The target is the At2g29880-like C-terminal domain-containing protein from Brassiceae.

Target sequence: MIGVSTNFMNLMQQREERHQKEAEEREAEKRKNNVWDAIKEIPDLEQDICYDAVTEIHALKMKDVFLRMTVEERLGWIRRNV

Starting antibody Fv, numbered sequentially along each chain: VH: EVQLVQSGPELKKPGASVKVSCKASGYTDTDTPVNWVRQAPGQGLEWMGWILTDVAYPTYADDFKGRFVFSLDTSVSTAYLQISSLKAEDTAVYYCERSEEKSNWGQGTLVTVSS VL: DIQVTQSPSSLSASVGDRVTITCITSTDVGLWINWYQQKPGKVPKLLISGASTLQPGVPSRFSGSGSGTDFTLTISSLQPEDVATYYCLQDDELPYTFGQGTKVEIK

The predicted pose of the binder on its target:
Amino acid sequence: MIGVSTNFMNLMQQREERHQKEAEEREAEKRKNNVWDAIKEIPDLEQDICYDAVTEIHALKMKDVFLRMTVEERLGWIRRNV
Amino acid sequence: EVQLVQSGPELKKPGASVKVSCKASGYTDTDTPVNWVRQAPGQGLEWMGWILTDVAYPTYADDFKGRFVFSLDTSVSTAYLQISSLKAEDTAVYYCERSEEKSNWGQGTLVTVSS
Amino acid sequence: DIQVTQSPSSLSASVGDRVTITCITSTDVGLWINWYQQKPGKVPKLLISGASTLQPGVPSRFSGSGSGTDFTLTISSLQPEDVATYYCLQDDELPYTFGQGTKVEIK
């Protein structure tokens, strides 16, 4: 950063922080999808397992992590933890 | 910000039923559970259970399995606690609570059960 | 069920005193302890989540610490408006469980 002024570095940092915040907000909007719908995307789960899964995901505070999983990863998690 | 407004105080006789309402206003479109908490006069807080809002699926603590029923009416953004076959020991303040970005408590509903 | 035990059950202290309330759980709950304040005649208010995270609008004289089974709420300099009953709650496992409460009074 030779020859770069302090004011320029501050503006660059502020711009990056804004972009990071906007990315976080978009991720938060995607996380507003509900856990029940994500479970129902998994084929052939028994209904009682679906209710146990949605309950455990909320109790363990796993909503955001679970919603980021693929359908295959979600099935694996349910099999290990529900 | 979510505000929770509960129904007014109830005076009941043993054996009767009561239905406490908890209406959400403001932003409420998440699947965050509605918790129910009991506080008997002069006593501490007791977690009764919750109801998951997107599936209307309840979980009860052991002492509240039976006569206590949680339900939802999503058309009016309202959760309900129904207590049947009321006993004197059900006399308490009943709170609803939701934690979205912050913890929001209803103002409490006093249910008094006396002969 | 996870048992949650607070101590002391009650205390009296002078304005300006450092007050410490402890919360011990029967099993390891990680950081999953919340602290609530209930002033006389009022609804509970969340002060601290996740053992140590101070909620917005809560005075900085309140702090929380601990992990596993041993947790502490500290009021660095007790004020008259801090007269309340304080509760910890474990929200690691269902059913969630409150401590029995600690009543704080001014001498």

All structures and all effects of mutations described here come from computational predictions, not from measurements.

Round 1 makes the mutation VH Tyr57Ala in CDR-H2, where the tyrosine rests against target Tyr51. Per the model, binding drops sharply relative to the reference, meaning the best design so far and at this point the starting Fv. The variant cannot be placed on the target with confidence. A methyl group probably cannot replace the broad contact between aromatic side chains, and Tyr57 stays.

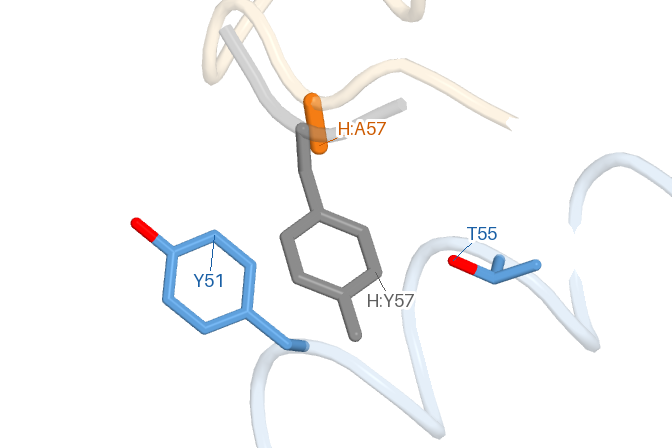
VH Tyr57Ala near target Tyr51 and Thr55, with the old side chain in gray, the new one in orange and target residues in blue. In every panel, a dashed line is a polar contact in that particular model; the text counts only contacts that most of the models share.

Round 2 tries VH Tyr27Pro in CDR-H1, at a position with no consistent target contact. The predicted effect on binding is neutral, so the reference is unchanged. Proline does not engage the target either, which suggests that the interface has little need of this ring.

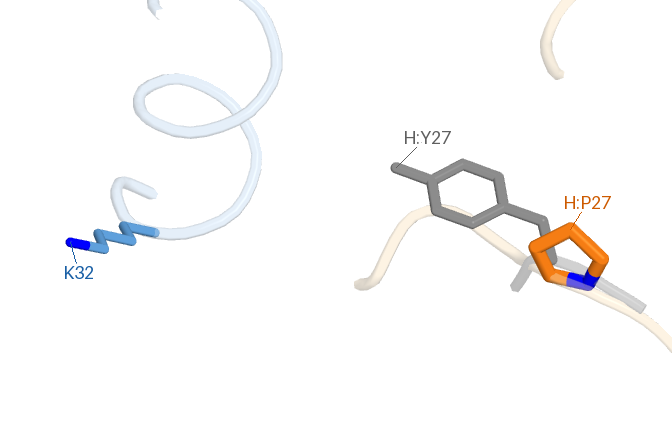
VH Tyr27Pro, shown with target Lys32.

Round 3 pairs VL Trp32Tyr in CDR-L1 with VL Asp91Ser in CDR-L3. Both original residues meet target Lys61, the tryptophan by packing and the aspartate through a backbone hydrogen bond. Our calculations indicate that the pair disfavors complex formation, and it is dropped. No reliable binding geometry emerges. A smaller ring or the loss of negative charge near the lysine could be responsible, but this round cannot separate them.

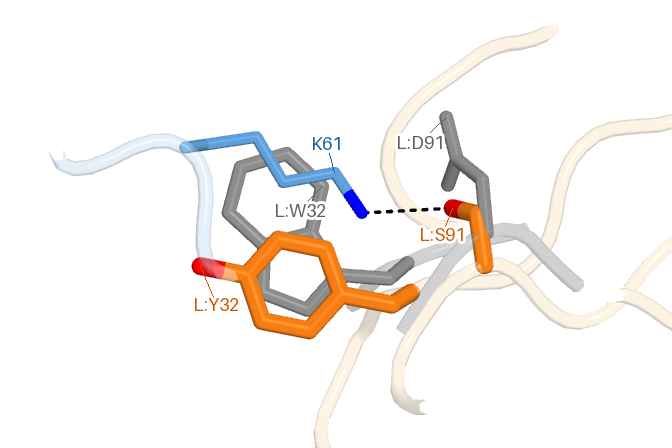
VL Trp32Tyr and Asp91Ser beside target Lys61.

Round 4 combines VH Val55Ala and Tyr57Arg in CDR-H2 with VL Leu94Ser in CDR-L3. The original side chains lie against target Trp36, Tyr51 and Ala59, respectively. Predicted binding deteriorates greatly versus the reference, which stays in place. The model finds no convincing complex. Each mutation shrinks a hydrophobic contact or makes it polar, a plausible cause of the loss, though none can be blamed individually.

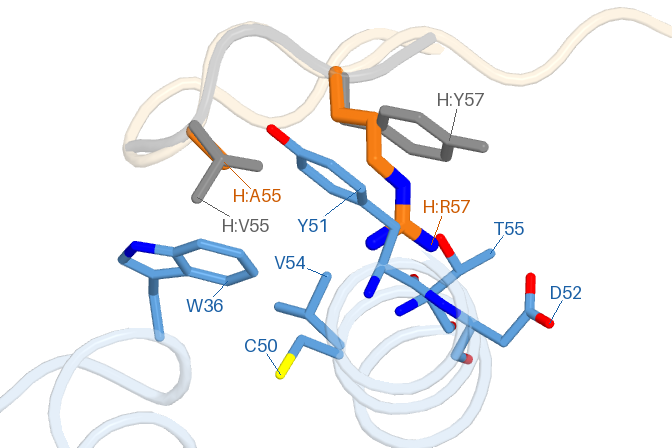
VH Val55Ala and Tyr57Arg laid onto the reference pose, with target Trp36, Tyr51, Val54 and Thr55 among the residues drawn.

Round 5 examines VH Trp50Tyr and Tyr57Phe, both in CDR-H2. The tryptophan covers target His58 and Ala59, while the tyrosine meets target Tyr51. Modelled binding is greatly diminished, and neither mutation is kept. Although both positions remain aromatic, the Fv no longer has a well-defined position on the target. Ring shape or the placement of a hydroxyl may matter at one or both sites.

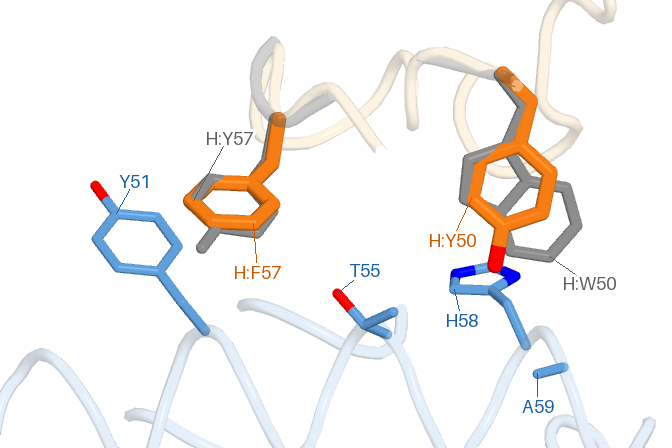
VH Trp50Tyr and Tyr57Phe laid onto the reference pose, with target Tyr51, Thr55, His58 and Ala59.

Round 6 makes VH Val55Ile, adding a carbon to the side chain that touches target Trp36. One would expect this variant to bind more tightly than the reference, and it becomes the new reference. The pose shifts, and isoleucine reaches target Tyr51 as well as Trp36. The longer branched side chain probably fills the space beside these aromatic residues more completely, burying more nonpolar surface.

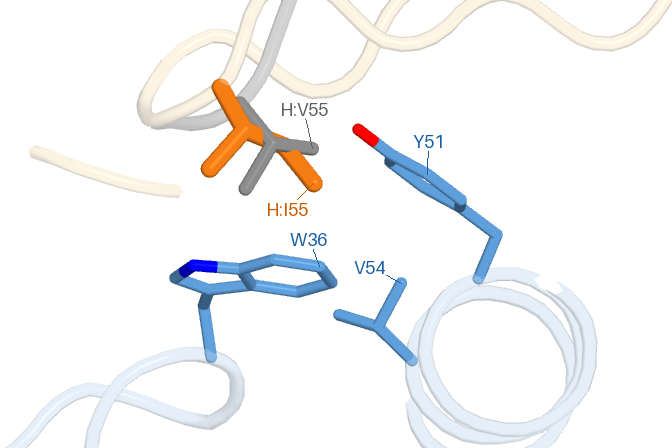
VH Val55Ile with target Trp36, Tyr51 and Val54, the old binder laid onto the new pose.

Round 7 brings together VH Asp54Leu, VL Trp32Tyr and VL Asp92Ile. In CDR-H2, Asp54 hydrogen-bonds to target Asn34. VL Trp32 leans on target Lys61, and Asp92 in CDR-L3 only grazes target Ala59, Leu60 and Lys61. Per the model, binding moves upward, and all three mutations enter the reference.

The pose shifts again. VH Leu54 sits against target Asn34, VL Tyr32 hydrogen-bonds to the backbone of target Leu60, and VL Ile92 brushes that same leucine. Elsewhere, VH Asp31 gains a hydrogen bond to target His58. Removing carboxylates may lower the cost of shedding water at the interface, but the credit cannot be divided. VL Trp32Tyr is also part of the unfavorable pair in round 3, so it does not guarantee a gain.

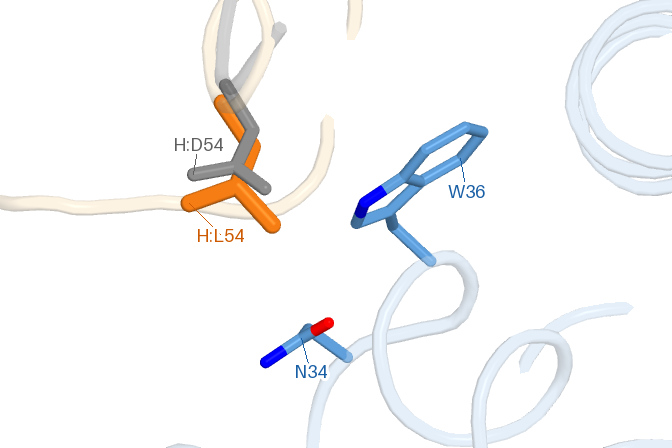
VH Asp54Leu beside target Asn34 and Trp36.

Round 8 replaces three aromatic residues through VH Trp50Asn, VL Tyr32Ile and VL Tyr96Asn. VH Trp50 contacts target His58 and Ala59, and VL Tyr32 bonds to the target Leu60 backbone. Tyr96 in CDR-L3 hydrogen-bonds to target Lys61 and the backbone of target Ala59. The computed call on binding is strongly unfavorable, and the set is discarded. No dependable pose remains, probably because the smaller side chains can neither cover the same surface nor reach the same hydrogen-bond partners.

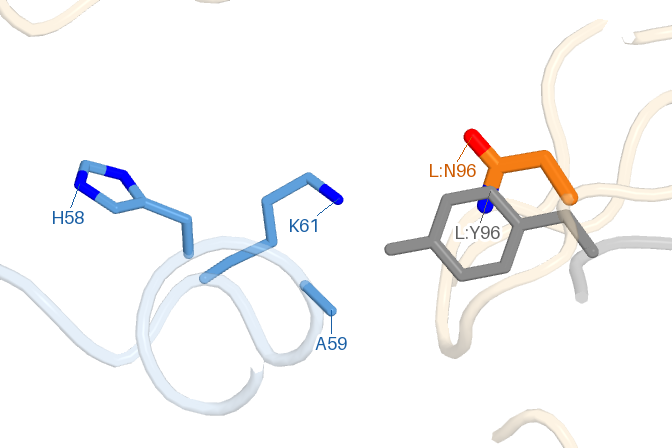
VL Tyr96Asn with target His58, Ala59 and Lys61.

Round 9 couples VH Tyr57Phe, at the contact with target Tyr51, to VL Tyr32Arg, at the hydrogen bond to the target Leu60 backbone. Our calculations indicate that the pair is about neutral toward complex formation, so the reference stands.

Phenylalanine preserves the contact with target Tyr51. Arginine keeps the backbone bond and lies along target Lys61, bringing like charges together, while VL Asp91 loses its backbone hydrogen bond to that lysine. Unless opposing effects cancel, the hydroxyl of VH Tyr57 appears dispensable. That casts suspicion on VH Trp50Tyr in round 5, although the surrounding sequence differs.

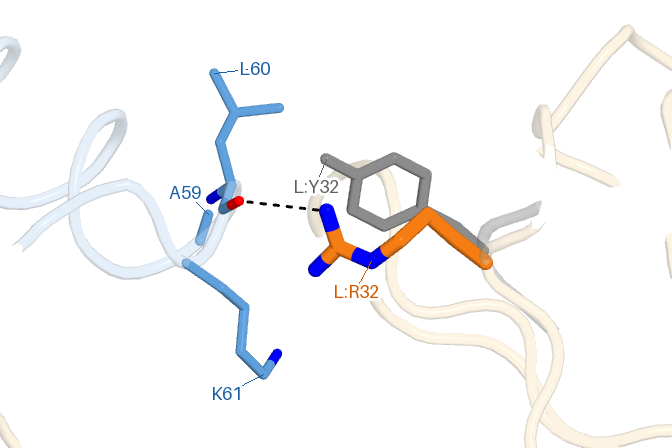
VL Tyr32Arg with target Ala59, Leu60 and Lys61.

Round 10 tests VH Tyr57Asp, VL Tyr32Met and VL Tyr96Met. The first tyrosine adjoins target Tyr51, the second bonds to the target Leu60 backbone, and the third bonds to target Ala59 and Lys61. Predicted binding falls far below that of the reference, and the mutations are set aside. The arrangement of the complex becomes uncertain. Methionine cannot reproduce a hydroxyl's hydrogen bonds and aspartate is a poor partner for an aromatic face, so several losses may add up.

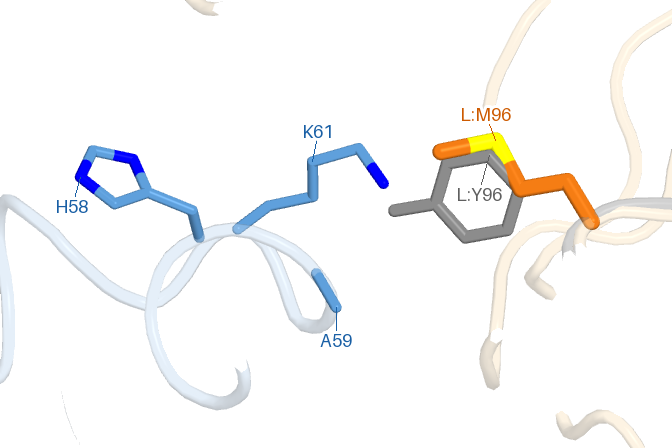
VL Tyr96Met laid onto the reference pose, with target His58, Ala59 and Lys61.

Round 11 examines VL Tyr96Ala alone, at the residue that hydrogen-bonds to target Lys61 and the target Ala59 backbone. Modelled binding is diminished, and the tyrosine is retained. Alanine makes no lasting contact with the target, presumably because it is too short. This isolates a contribution from VL Tyr96, whose removal may account for part of the losses in rounds 8 and 10.

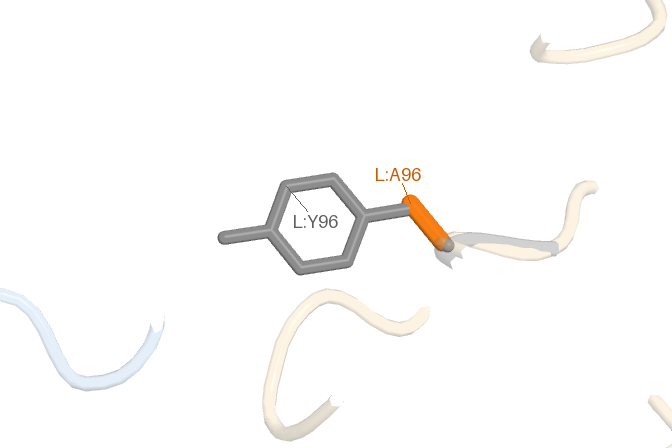
VL Tyr96Ala, with the old binder laid onto the new pose and no target residue close enough to draw.

Round 12 alters CDR-H2 with VH Leu52Phe, Ile55Met and Thr59Asn. The leucine nestles against target Val54 and His58, the isoleucine meets target Trp36 and Tyr51, and the threonine just skims target Thr55. One would expect this variant to bind far more weakly than the reference, and it is not carried forward. The model cannot settle on a pose. Phenylalanine may crowd the target helix, and flexible methionine may fit less snugly than isoleucine, but the individual effects are unresolved.

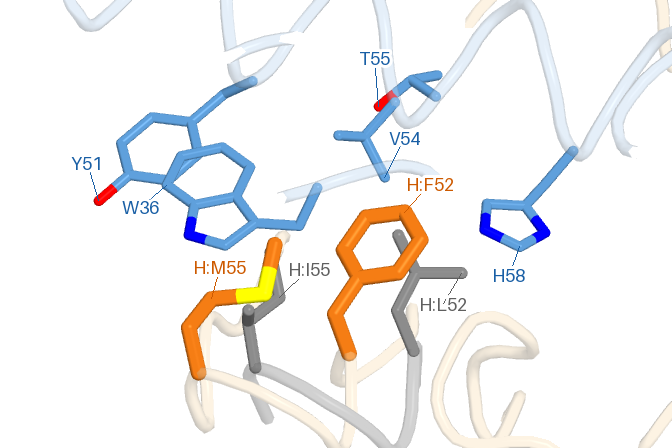
VH Leu52Phe and Ile55Met with target Trp36, Tyr51, Val54, Thr55 and His58.

Round 13 makes VH Asp31Glu in CDR-H1. The aspartate touches target Asn34, forms a salt bridge with target Lys63, and hydrogen-bonds to target His58 and the target Val35 backbone. Per the model, binding moves neither up nor down to any clear degree, and aspartate stays. Glutamate keeps most of these interactions, though it now rests against target His58 without the hydrogen bond. The shared negative charge seems to matter more than the exact length.

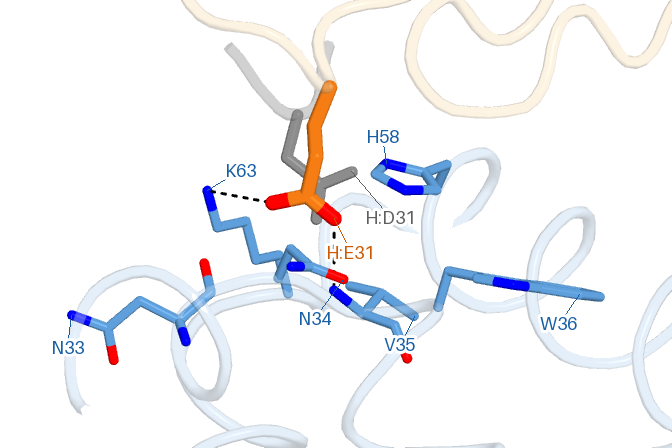
VH Asp31Glu among target Asn33, Asn34, Val35, Trp36, His58 and Lys63.

Round 14 introduces VL Glu93Pro in CDR-L3, where the glutamate has no persistent target contact. The computed call on binding is favorable, and the variant becomes the reference. Proline also stays clear of the target, but nearby contacts change. VL Ile92 settles against target Leu60, and VL Tyr32 trades its bond to that residue's backbone for packing against target Lys61. Proline restricts the backbone and may hold the loop in a useful shape, although losing the charge could also contribute.

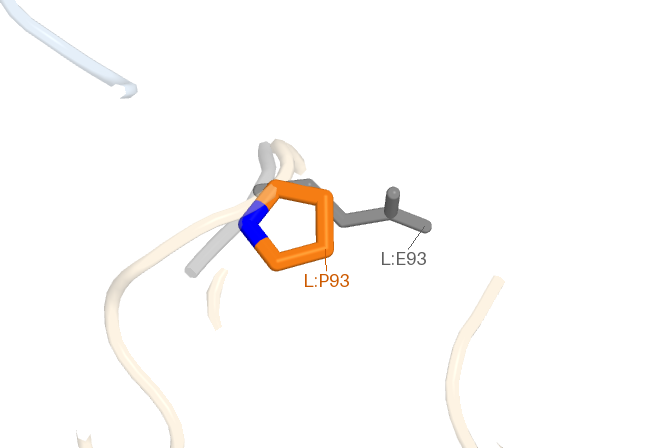
VL Glu93Pro, with the old binder laid onto the new pose and no target residue near enough to show.

Round 15 tries VH Thr30Arg in CDR-H1, at a residue with no regular contact with the target. Our calculations indicate little effect on complex formation, and the mutation is not adopted. Arginine finds no stable partner on the target either, so its added reach and charge apparently go unused.

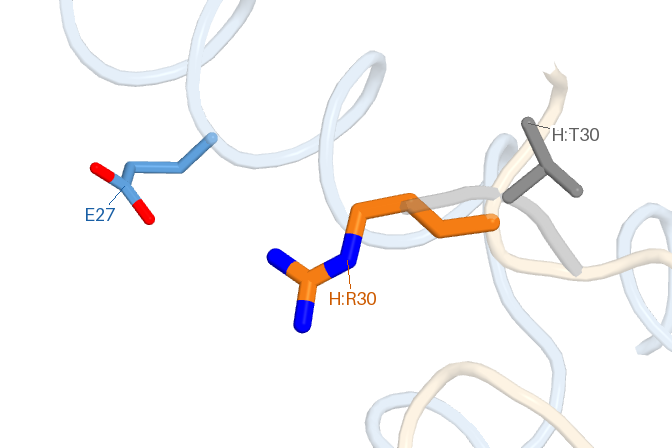
VH Thr30Arg, shown with target Glu27.

Round 16 combines VH Tyr27Val, at a position without sustained target contact, and VL Ile92Gly, at the side chain resting on target Leu60. Predicted binding improves over the reference, and both mutations are carried forward.

VH Val27 remains out of contact, and VL Gly92 only brushes target Ala59 and Leu60. VL Tyr32 regains its hydrogen bond to the target Leu60 backbone and also packs against that residue. VH Asp31 gains a backbone hydrogen bond to target Lys63 while losing its packing against target His58. Glycine may give the VL loops room to settle. The neutral result in round 2 hints that VH position 27 matters less, but neither mutation is tested alone.

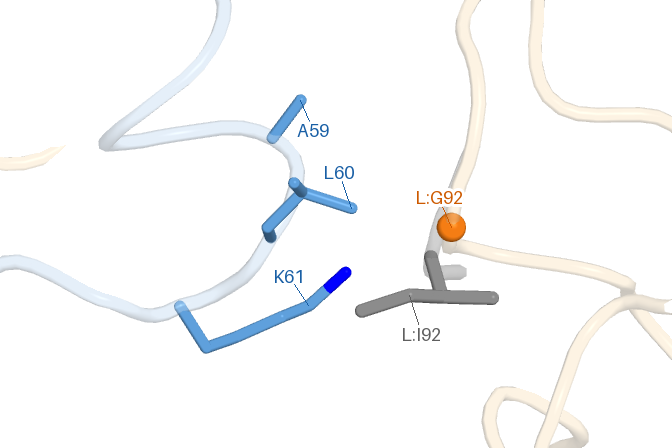
VL Ile92Gly with target Ala59, Leu60 and Lys61.

Round 17 examines VH Trp50Phe, at the ring covering target His58 and Ala59. Modelled binding is essentially unaffected, and the reference keeps tryptophan. Phenylalanine contacts target Thr55 and Ala59, while VL Tyr32 loses its packing against target Lys61. A smaller nonpolar ring appears sufficient here. The loss in round 5 could therefore reflect the hydroxyl of VH Tyr50, the accompanying mutation or the earlier background.

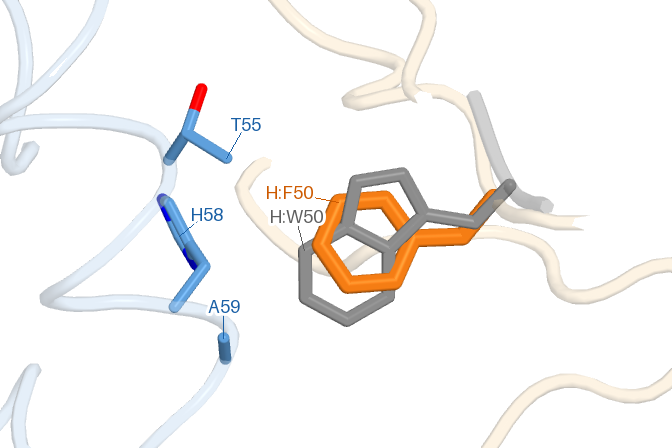
VH Trp50Phe with target Thr55, His58 and Ala59.

The best design overall is the reference from round 16. Relative to the start, it carries VH Tyr27Val, Asp54Leu and Val55Ile, together with VL Trp32Tyr, Asp92Gly and Glu93Pro. Its predicted binding is far better than that of the starting Fv, and its interface is modelled with confidence.

Final design: VH: EVQLVQSGPELKKPGASVKVSCKASGVTDTDTPVNWVRQAPGQGLEWMGWILTLIAYPTYADDFKGRFVFSLDTSVSTAYLQISSLKAEDTAVYYCERSEEKSNWGQGTLVTVSS VL: DIQVTQSPSSLSASVGDRVTITCITSTDVGLYINWYQQKPGKVPKLLISGASTLQPGVPSRFSGSGSGTDFTLTISSLQPEDVATYYCLQDGPLPYTFGQGTKVEIK

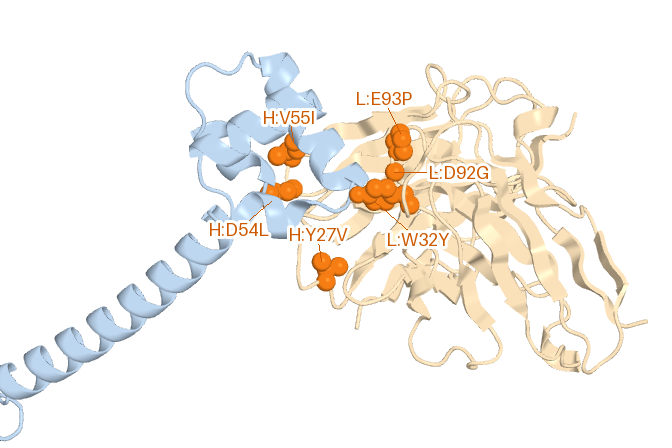
The whole final complex, with the target in pale blue, the binder in pale orange and side chains that differ from the start as orange spheres.

The predictions favor a binder that lays a hydrophobic CDR-H2 against the target's helical surface. That means aromatic rings at VH 57, against target Tyr51, and at VH 50, over target Ala59, with phenylalanine apparently tolerated at either. Isoleucine is preferred to valine at VH 55, where it spans target Trp36 and Tyr51. In the best design, VH Leu52 meets target Val54 and His58, and VH Leu54 meets target Asn34.

Around this patch, the favored design pairs the target's lysines with acidic residues and its backbone with hydrogen-bond partners. VH Asp29 forms a salt bridge with target Lys63, as VL Asp91 does with target Lys61. VH 31 accepts aspartate or glutamate beside target Asn34, Val35, His58 and Lys63. VL Tyr96 bonds to target Ala59 and Lys61, VL Tyr32 bonds to target Leu60, and VL Leu94 adds nonpolar contact with target Ala59. Glycine at VL 92 and proline at VL 93 hardly engage the target and may serve by shaping the loop.

The predictions argue most directly against trimming VH Tyr57 or VL Tyr96 to alanine. They also disfavor combinations that strip out interface rings, make the hydrophobic contacts polar or add bulk at VH 52 while changing its neighbors. Single mutations at VH 27 and VH 30, which do not engage the target, bring no predicted gain.